Researcher: How does a binder grip a surface where charged side chains, which prefer water, sit beside nonpolar ones? The site pairs a helical stretch containing aspartates and alanines with a largely hydrophobic loop. It belongs to the Pathogenicity locus protein from the Terrabacteria group, possibly just one domain of it, and the binder is a nanobody.

The target sequence is: MKSELTKIPGIGNNMAEHLIKAGYPTIESLKGKSPDDVYAADCAAQGVIVDRCALYCYRLALHYADHGGQLPPNKQNWWDWKG

The starting nanobody is: QLQLVESGGGLVQAGGSMRLSCAASGSISDDLMGWHRQAPGKQRELVAAIIYDATTYDDSVKGRFTISRDNTKNTVYLQMNSLKVEDTAVYYCARITESDGRQWYWGQGTQVTVSS

Modeller: All structures here are modelled, and the effects on binding are computed from them rather than measured. Numbering runs sequentially along each chain, without an antibody scheme.

All three binding loops take part at the start. In CDR1, L32 rests against target C43 and I49. In CDR2, I51 meets target Y39, A40 and I49, Y52 meets target R52, A54 lies against target D36, and T56 covers target A40 and A41. In CDR3, I96 and R102 contact the target loop at G47 and V48, respectively.

Researcher: What does A54→K in CDR2 do?

Modeller: Predicted binding is greatly reduced. Alanine sits against target D36, whereas the lysine variant has no reliable placement on the target. A positive charge near aspartate sounds attractive, but the long side chain may not fit. The starting design remains the running best.

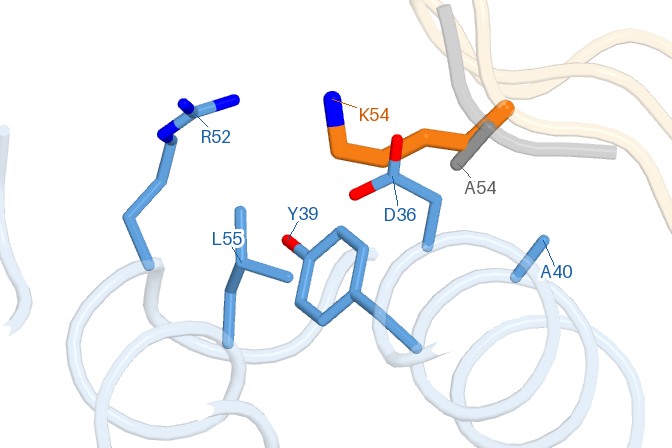
A54→K is shown with target D36, Y39, A40, R52 and L55, with the old side chain gray, the new one orange and target residues blue. The close-ups each come from a single predicted structure, whose polar contacts are dashed; a bond that most other predictions lack is treated as absent in the text.

Researcher: What about G101→V in CDR3?

Modeller: Predicted binding is essentially unchanged. Glycine only grazes target G47, V48 and I49, while valine rests against I49 and forms a backbone-to-backbone hydrogen bond with it. Binder T55 also gains a backbone hydrogen bond to target D37. The contacts do not explain why these additions bring no benefit, and glycine stays.

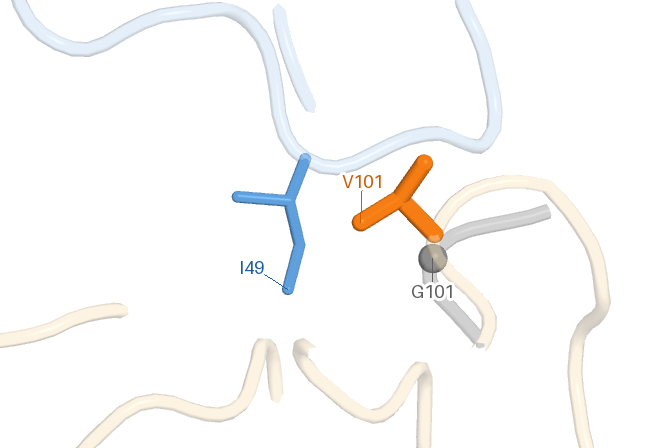
G101→V is shown beside target I49.

Researcher: How does Q103→G, also in CDR3, fare?

Modeller: It is favored by the calculation. Glutamine has no consistent contact with the target, but the glycine backbone hydrogen-bonds to the backbone of target G47. The bond from binder T55 to target D37 appears here too. Glycine allows backbone angles that other residues resist, which may help CDR3 settle against the target loop. This variant becomes the running best.

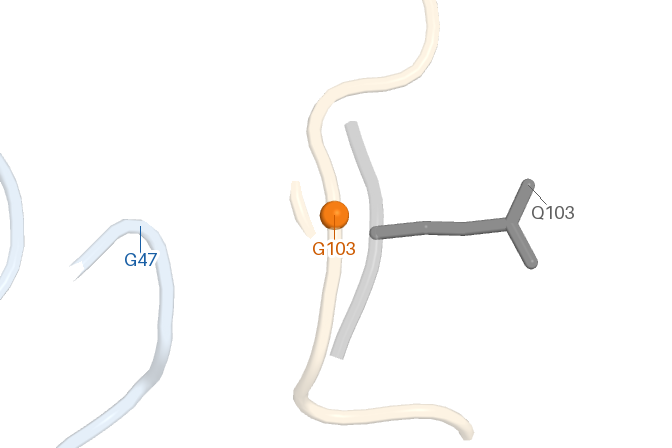
Q103→G is shown beside target G47.

Researcher: And I96→E in the same loop?

Modeller: That substitution sharply reduces predicted binding. In the running best, isoleucine lies against target G47, V48 and I49, and with glutamate no dependable bound arrangement emerges. A carboxylate on this nonpolar patch would probably lose water without finding a compensating partner. Isoleucine stays.

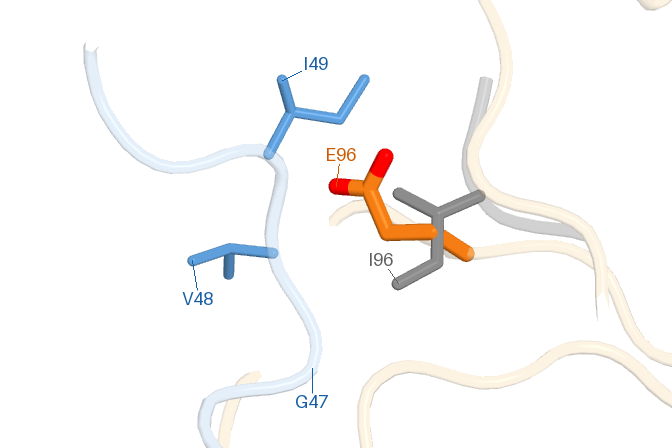
I96→E is shown with target G47, V48 and I49.

Researcher: What happens with I96→V?

Modeller: Predicted binding is improved. Valine, one carbon smaller, keeps target V48 and I49 but gives up G47. Elsewhere, binder framework residue L46 gains contact with target A44, while binder L32 loses target I49. A shorter branched side chain may let the surfaces seat more comfortably while keeping the patch nonpolar. The running best now carries V96 and G103.

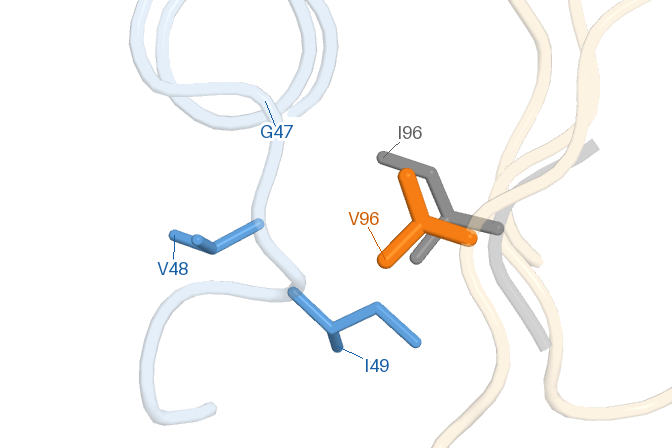
I96→V is shown with target G47, V48 and I49.

Researcher: In CDR2, what is the effect of T56→W?

Modeller: The calculation disfavors it. Tryptophan retains threonine's contacts with target A40 and A41 and extends to A44. Binder L32 regains target I49, but binder W104 loses target A44 and binder V96 loses target V48. The large ring may be reaching along the helix at the expense of CDR3's fit. Threonine is retained.

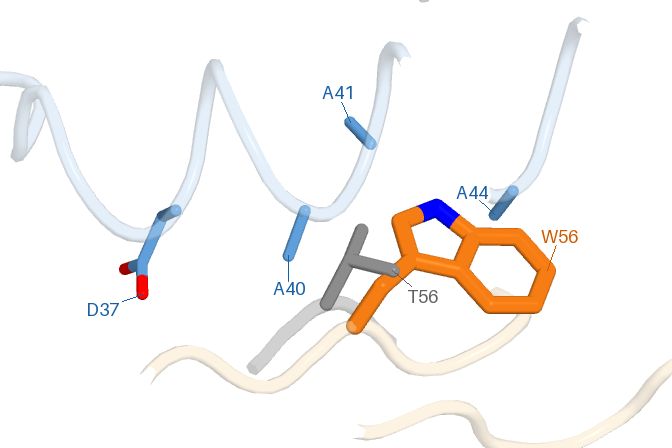
T56→W is shown with target D37, A40, A41 and A44.

Researcher: And T56→Y?

Modeller: Predicted binding is greatly reduced. Tyrosine touches target A40 and A41 just as threonine does, so the contacts do not account for the loss. Both aromatic variants suggest that a ring suits this helix face poorly, though size alone cannot explain why tyrosine fares worse than tryptophan. The running best keeps T56.

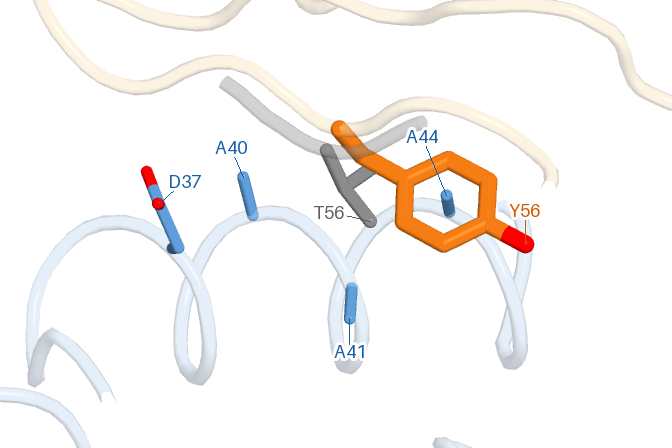
T56→Y is shown with target D37, A40, A41 and A44.

Researcher: What does E98→G do in CDR3?

Modeller: It leaves predicted binding about the same. Either residue only brushes target I49, although binder L32 recovers its contact with I49 in the variant. The acidic side chain seems to contribute little on balance here, and the substitution is not carried forward.

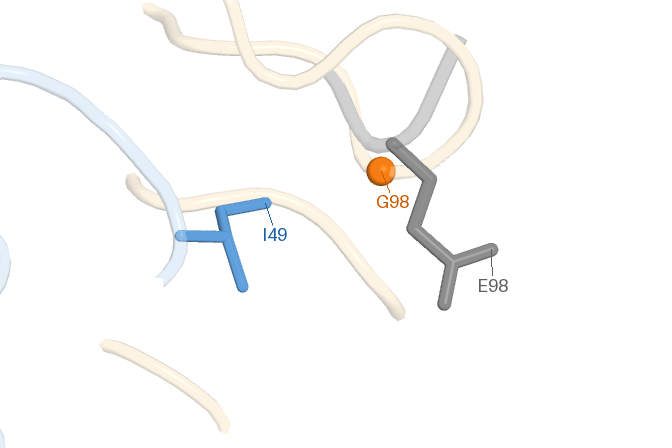
E98→G is shown beside target I49.

Researcher: How about V96→L?

Modeller: Predicted binding is reduced. Valine contacts target V48 and I49, whereas leucine shifts to G47 and V48. Both are hydrophobic, but leucine is longer and branches farther from the backbone. Together with the isoleucine comparison, this suggests that a compact shape matters as well as nonpolar character. Valine stays.

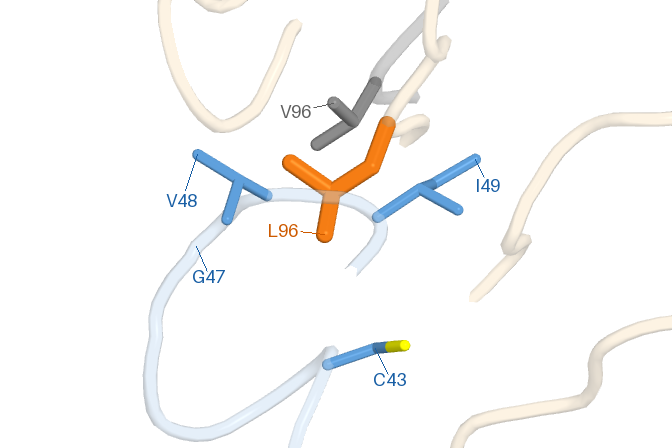
V96→L is shown with target C43, G47, V48 and I49.

Researcher: In CDR1, what comes of D30→I?

Modeller: There is no appreciable change in predicted binding. Aspartate and isoleucine both make only glancing contact with target I49. The position is probably too peripheral for a hydrophobic side chain to bury much surface, and D30 remains.

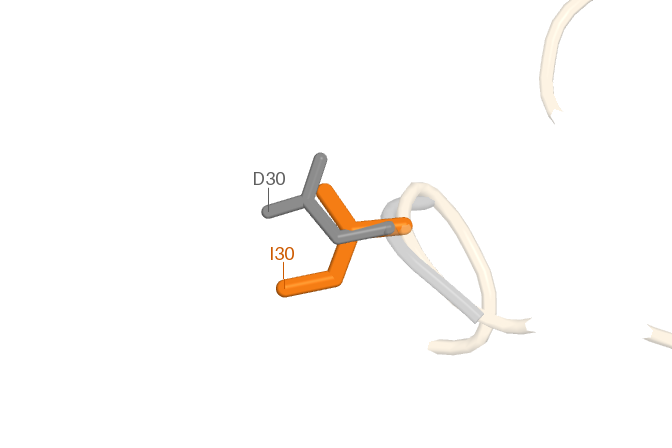
D30→I is shown with no target residue close enough to draw.

Researcher: What about A54→G in CDR2?

Modeller: Predicted binding is greatly improved. Alanine presses against target D36, while glycine only skims D36, D37 and A40. Binder D53 now lies against target D36, despite their like charges, and binder L46 loses target A44.

Those contacts alone would hardly suggest a gain. Removing the methyl group may relieve crowding against the helix or permit a more comfortable backbone turn, and either reading fits the lysine result. G54 joins V96 and G103 in the running best.

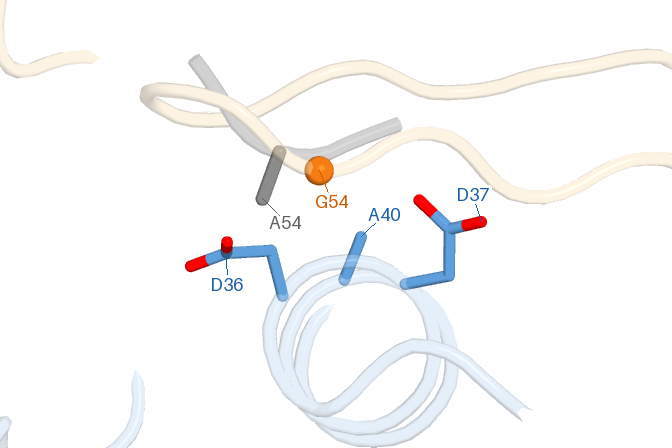
A54→G is shown with target D36, D37 and A40.

Researcher: What does the neighboring substitution T55→K do?

Modeller: Predicted binding is effectively unchanged. Both residues hydrogen-bond through their backbone to target D37. Lysine adds no salt bridge in the model, so a nearby acid does not guarantee a benefit from positive charge. Threonine stays.

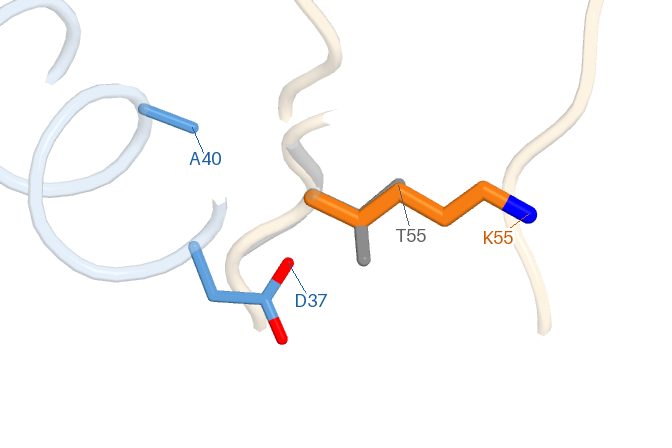
T55→K is shown with target D37 and A40.

Researcher: And G54→L?

Modeller: It is strongly disfavored by the calculation. Leucine replaces glycine's light touch with fuller contact against target D36 and Y39. Binder L46 gains target A44, binder V96 gains target G47, and binder W104 hydrogen-bonds to the backbone of target A44. Meanwhile, binder I51 loses target C43, and binder D53 leaves target D36.

Even with that like-charge pairing gone, the added bulk appears to force a poorer fit. This agrees with alanine and lysine at the same position, and glycine is kept.

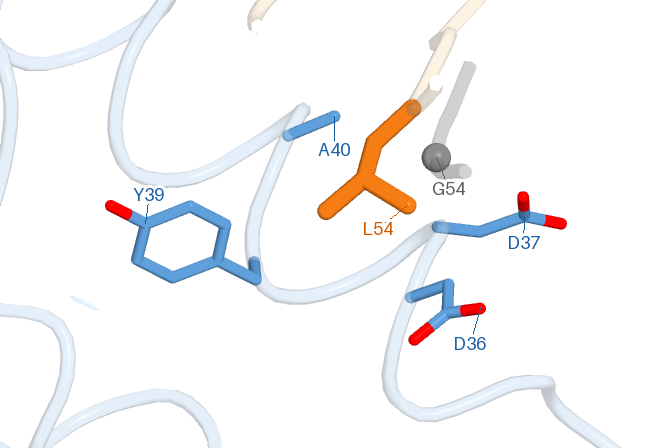
G54→L is shown with target D36, D37, Y39 and A40.

Researcher: How does G101→A in CDR3 compare with the running best?

Modeller: Predicted binding stays level. Glycine brushes target V48, alanine has no persistent target contact, and binder I51 loses target C43. As with valine earlier, a small nonpolar side chain seems tolerated here without being useful. G101 remains.

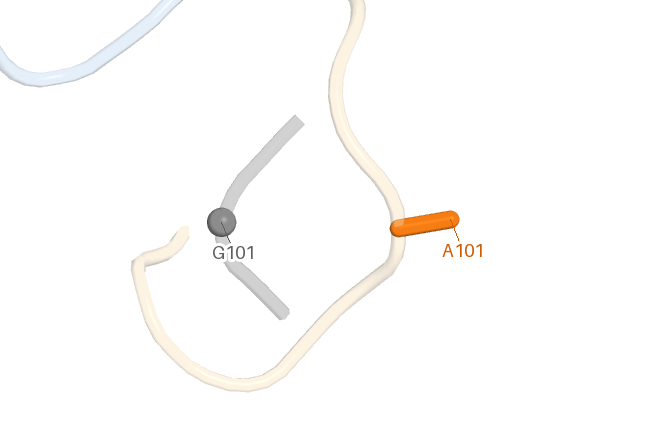
G101→A is shown with the old binder laid onto the new pose and no target residue close enough to draw.

Researcher: What happens with D30→Y in CDR1?

Modeller: The calculation has no clear preference. Tyrosine, like aspartate, scarcely reaches target I49, although binder Y52 gains contact with target Y39. This supports the view that position 30 lies at the margin of the interface. The substitution is not kept.

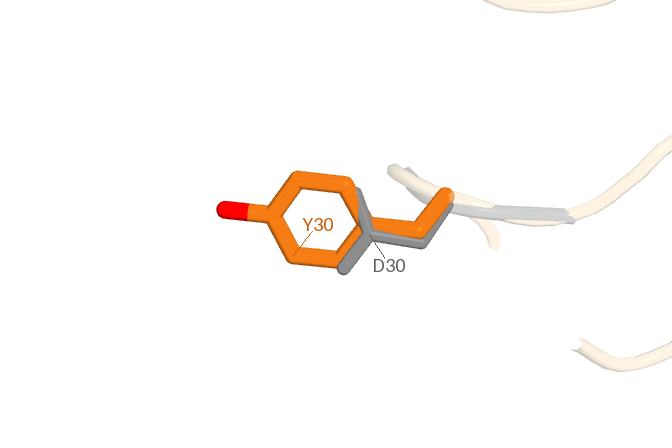
D30→Y is shown with no target residue near enough to include.

Researcher: What about I51→L in CDR2?

Modeller: Predicted binding is about unchanged. Isoleucine spans target Y39, A40, C43 and I49, while leucine retains only Y39 and C43. Binder V96 gains target G47, but binder Y52, D53 and T56 lose their packing against target R52, D36 and A40, respectively. Why these losses cost so little is unclear from the contacts. Isoleucine stays.

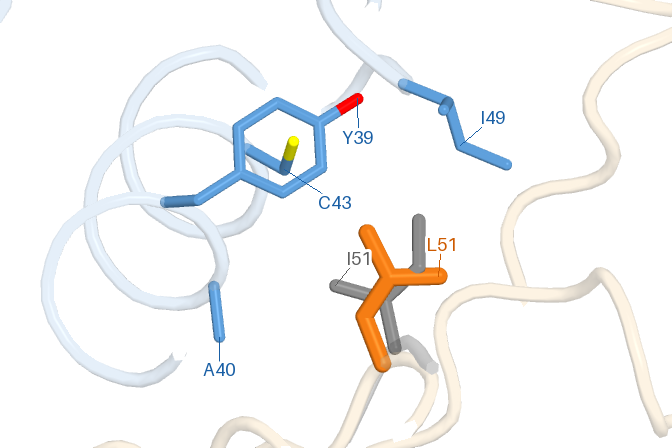
I51→L is shown with target Y39, A40, C43 and I49.

Researcher: And I51→F?

Modeller: Again, predicted binding holds steady. Phenylalanine keeps all of isoleucine's target partners, with the same gains and losses elsewhere as leucine. This patch between helix and loop seems to accept several hydrophobic shapes. The running best retains I51.

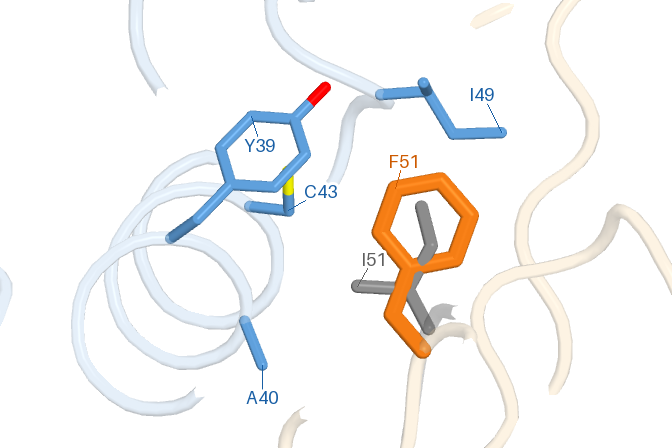
I51→F is shown with target Y39, A40, C43 and I49.

Researcher: What is the effect of T55→S?

Modeller: It leaves predicted binding essentially unchanged. Serine lacks threonine's methyl group but preserves the backbone hydrogen bond to target D37. As with lysine, the side chain probably matters little because the main chain makes the contact. Threonine is retained.

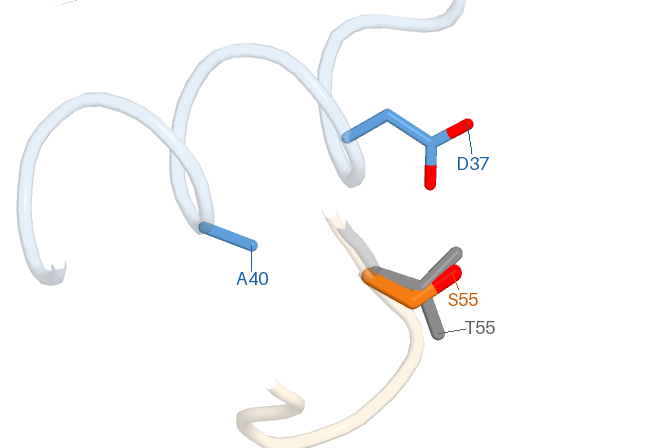
T55→S is shown with target D37 and A40.

Researcher: Which design is best overall?

Modeller: It is the variant carrying Q103→G, I96→V and A54→G. Its predicted binding is greatly improved over the start, and its interface is modelled with confidence, though real binding remains unknown.

Its sequence is: QLQLVESGGGLVQAGGSMRLSCAASGSISDDLMGWHRQAPGKQRELVAAIIYDGTTYDDSVKGRFTISRDNTKNTVYLQMNSLKVEDTAVYYCARVTESDGRGWYWGQGTQVTVSS

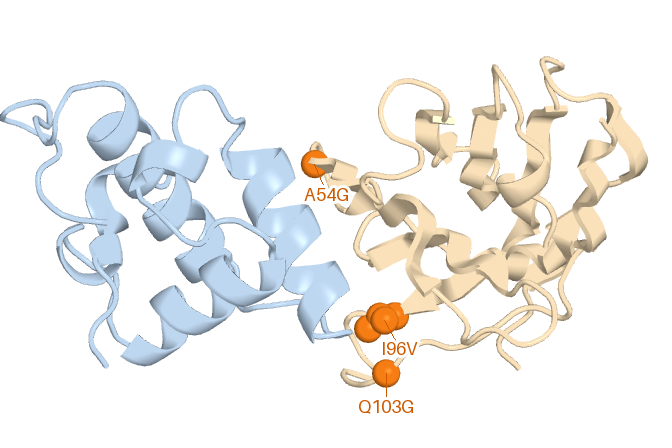
The whole final complex is shown with the target pale blue, the binder pale orange and the side chains that differ from the start as orange spheres.

Researcher: What does this target want from a binder?

Modeller: The predictions favor a close fit built from compact residues, nonpolar packing and backbone hydrogen bonds. Along the target helix, they favor glycine at binder position 54, beside target D36, and threonine over aromatic rings at binder position 56, against target A40 and A41. Binder position 51 accepts isoleucine, leucine or phenylalanine against target Y39 and C43, while binder position 55 supplies a backbone hydrogen bond to target D37. Binder L32 and Y52 also contact target C43 and R52, respectively, though no variant tests them.

At the target loop, the predictions favor valine at binder position 96, against target V48, and glycine at binder position 103, bonded to the backbone of target G47. Binder E98, R102 and W104 complete the packing around that loop.

The calculation disfavors long side chains at binder position 54, tryptophan or tyrosine at 56, and glutamate or leucine at 96. The substitutions tried at binder positions 30, 55, 98 and 101 make little difference. Extra contacts alone are a poor guide here, since every substitution that improves predicted binding makes a side chain smaller.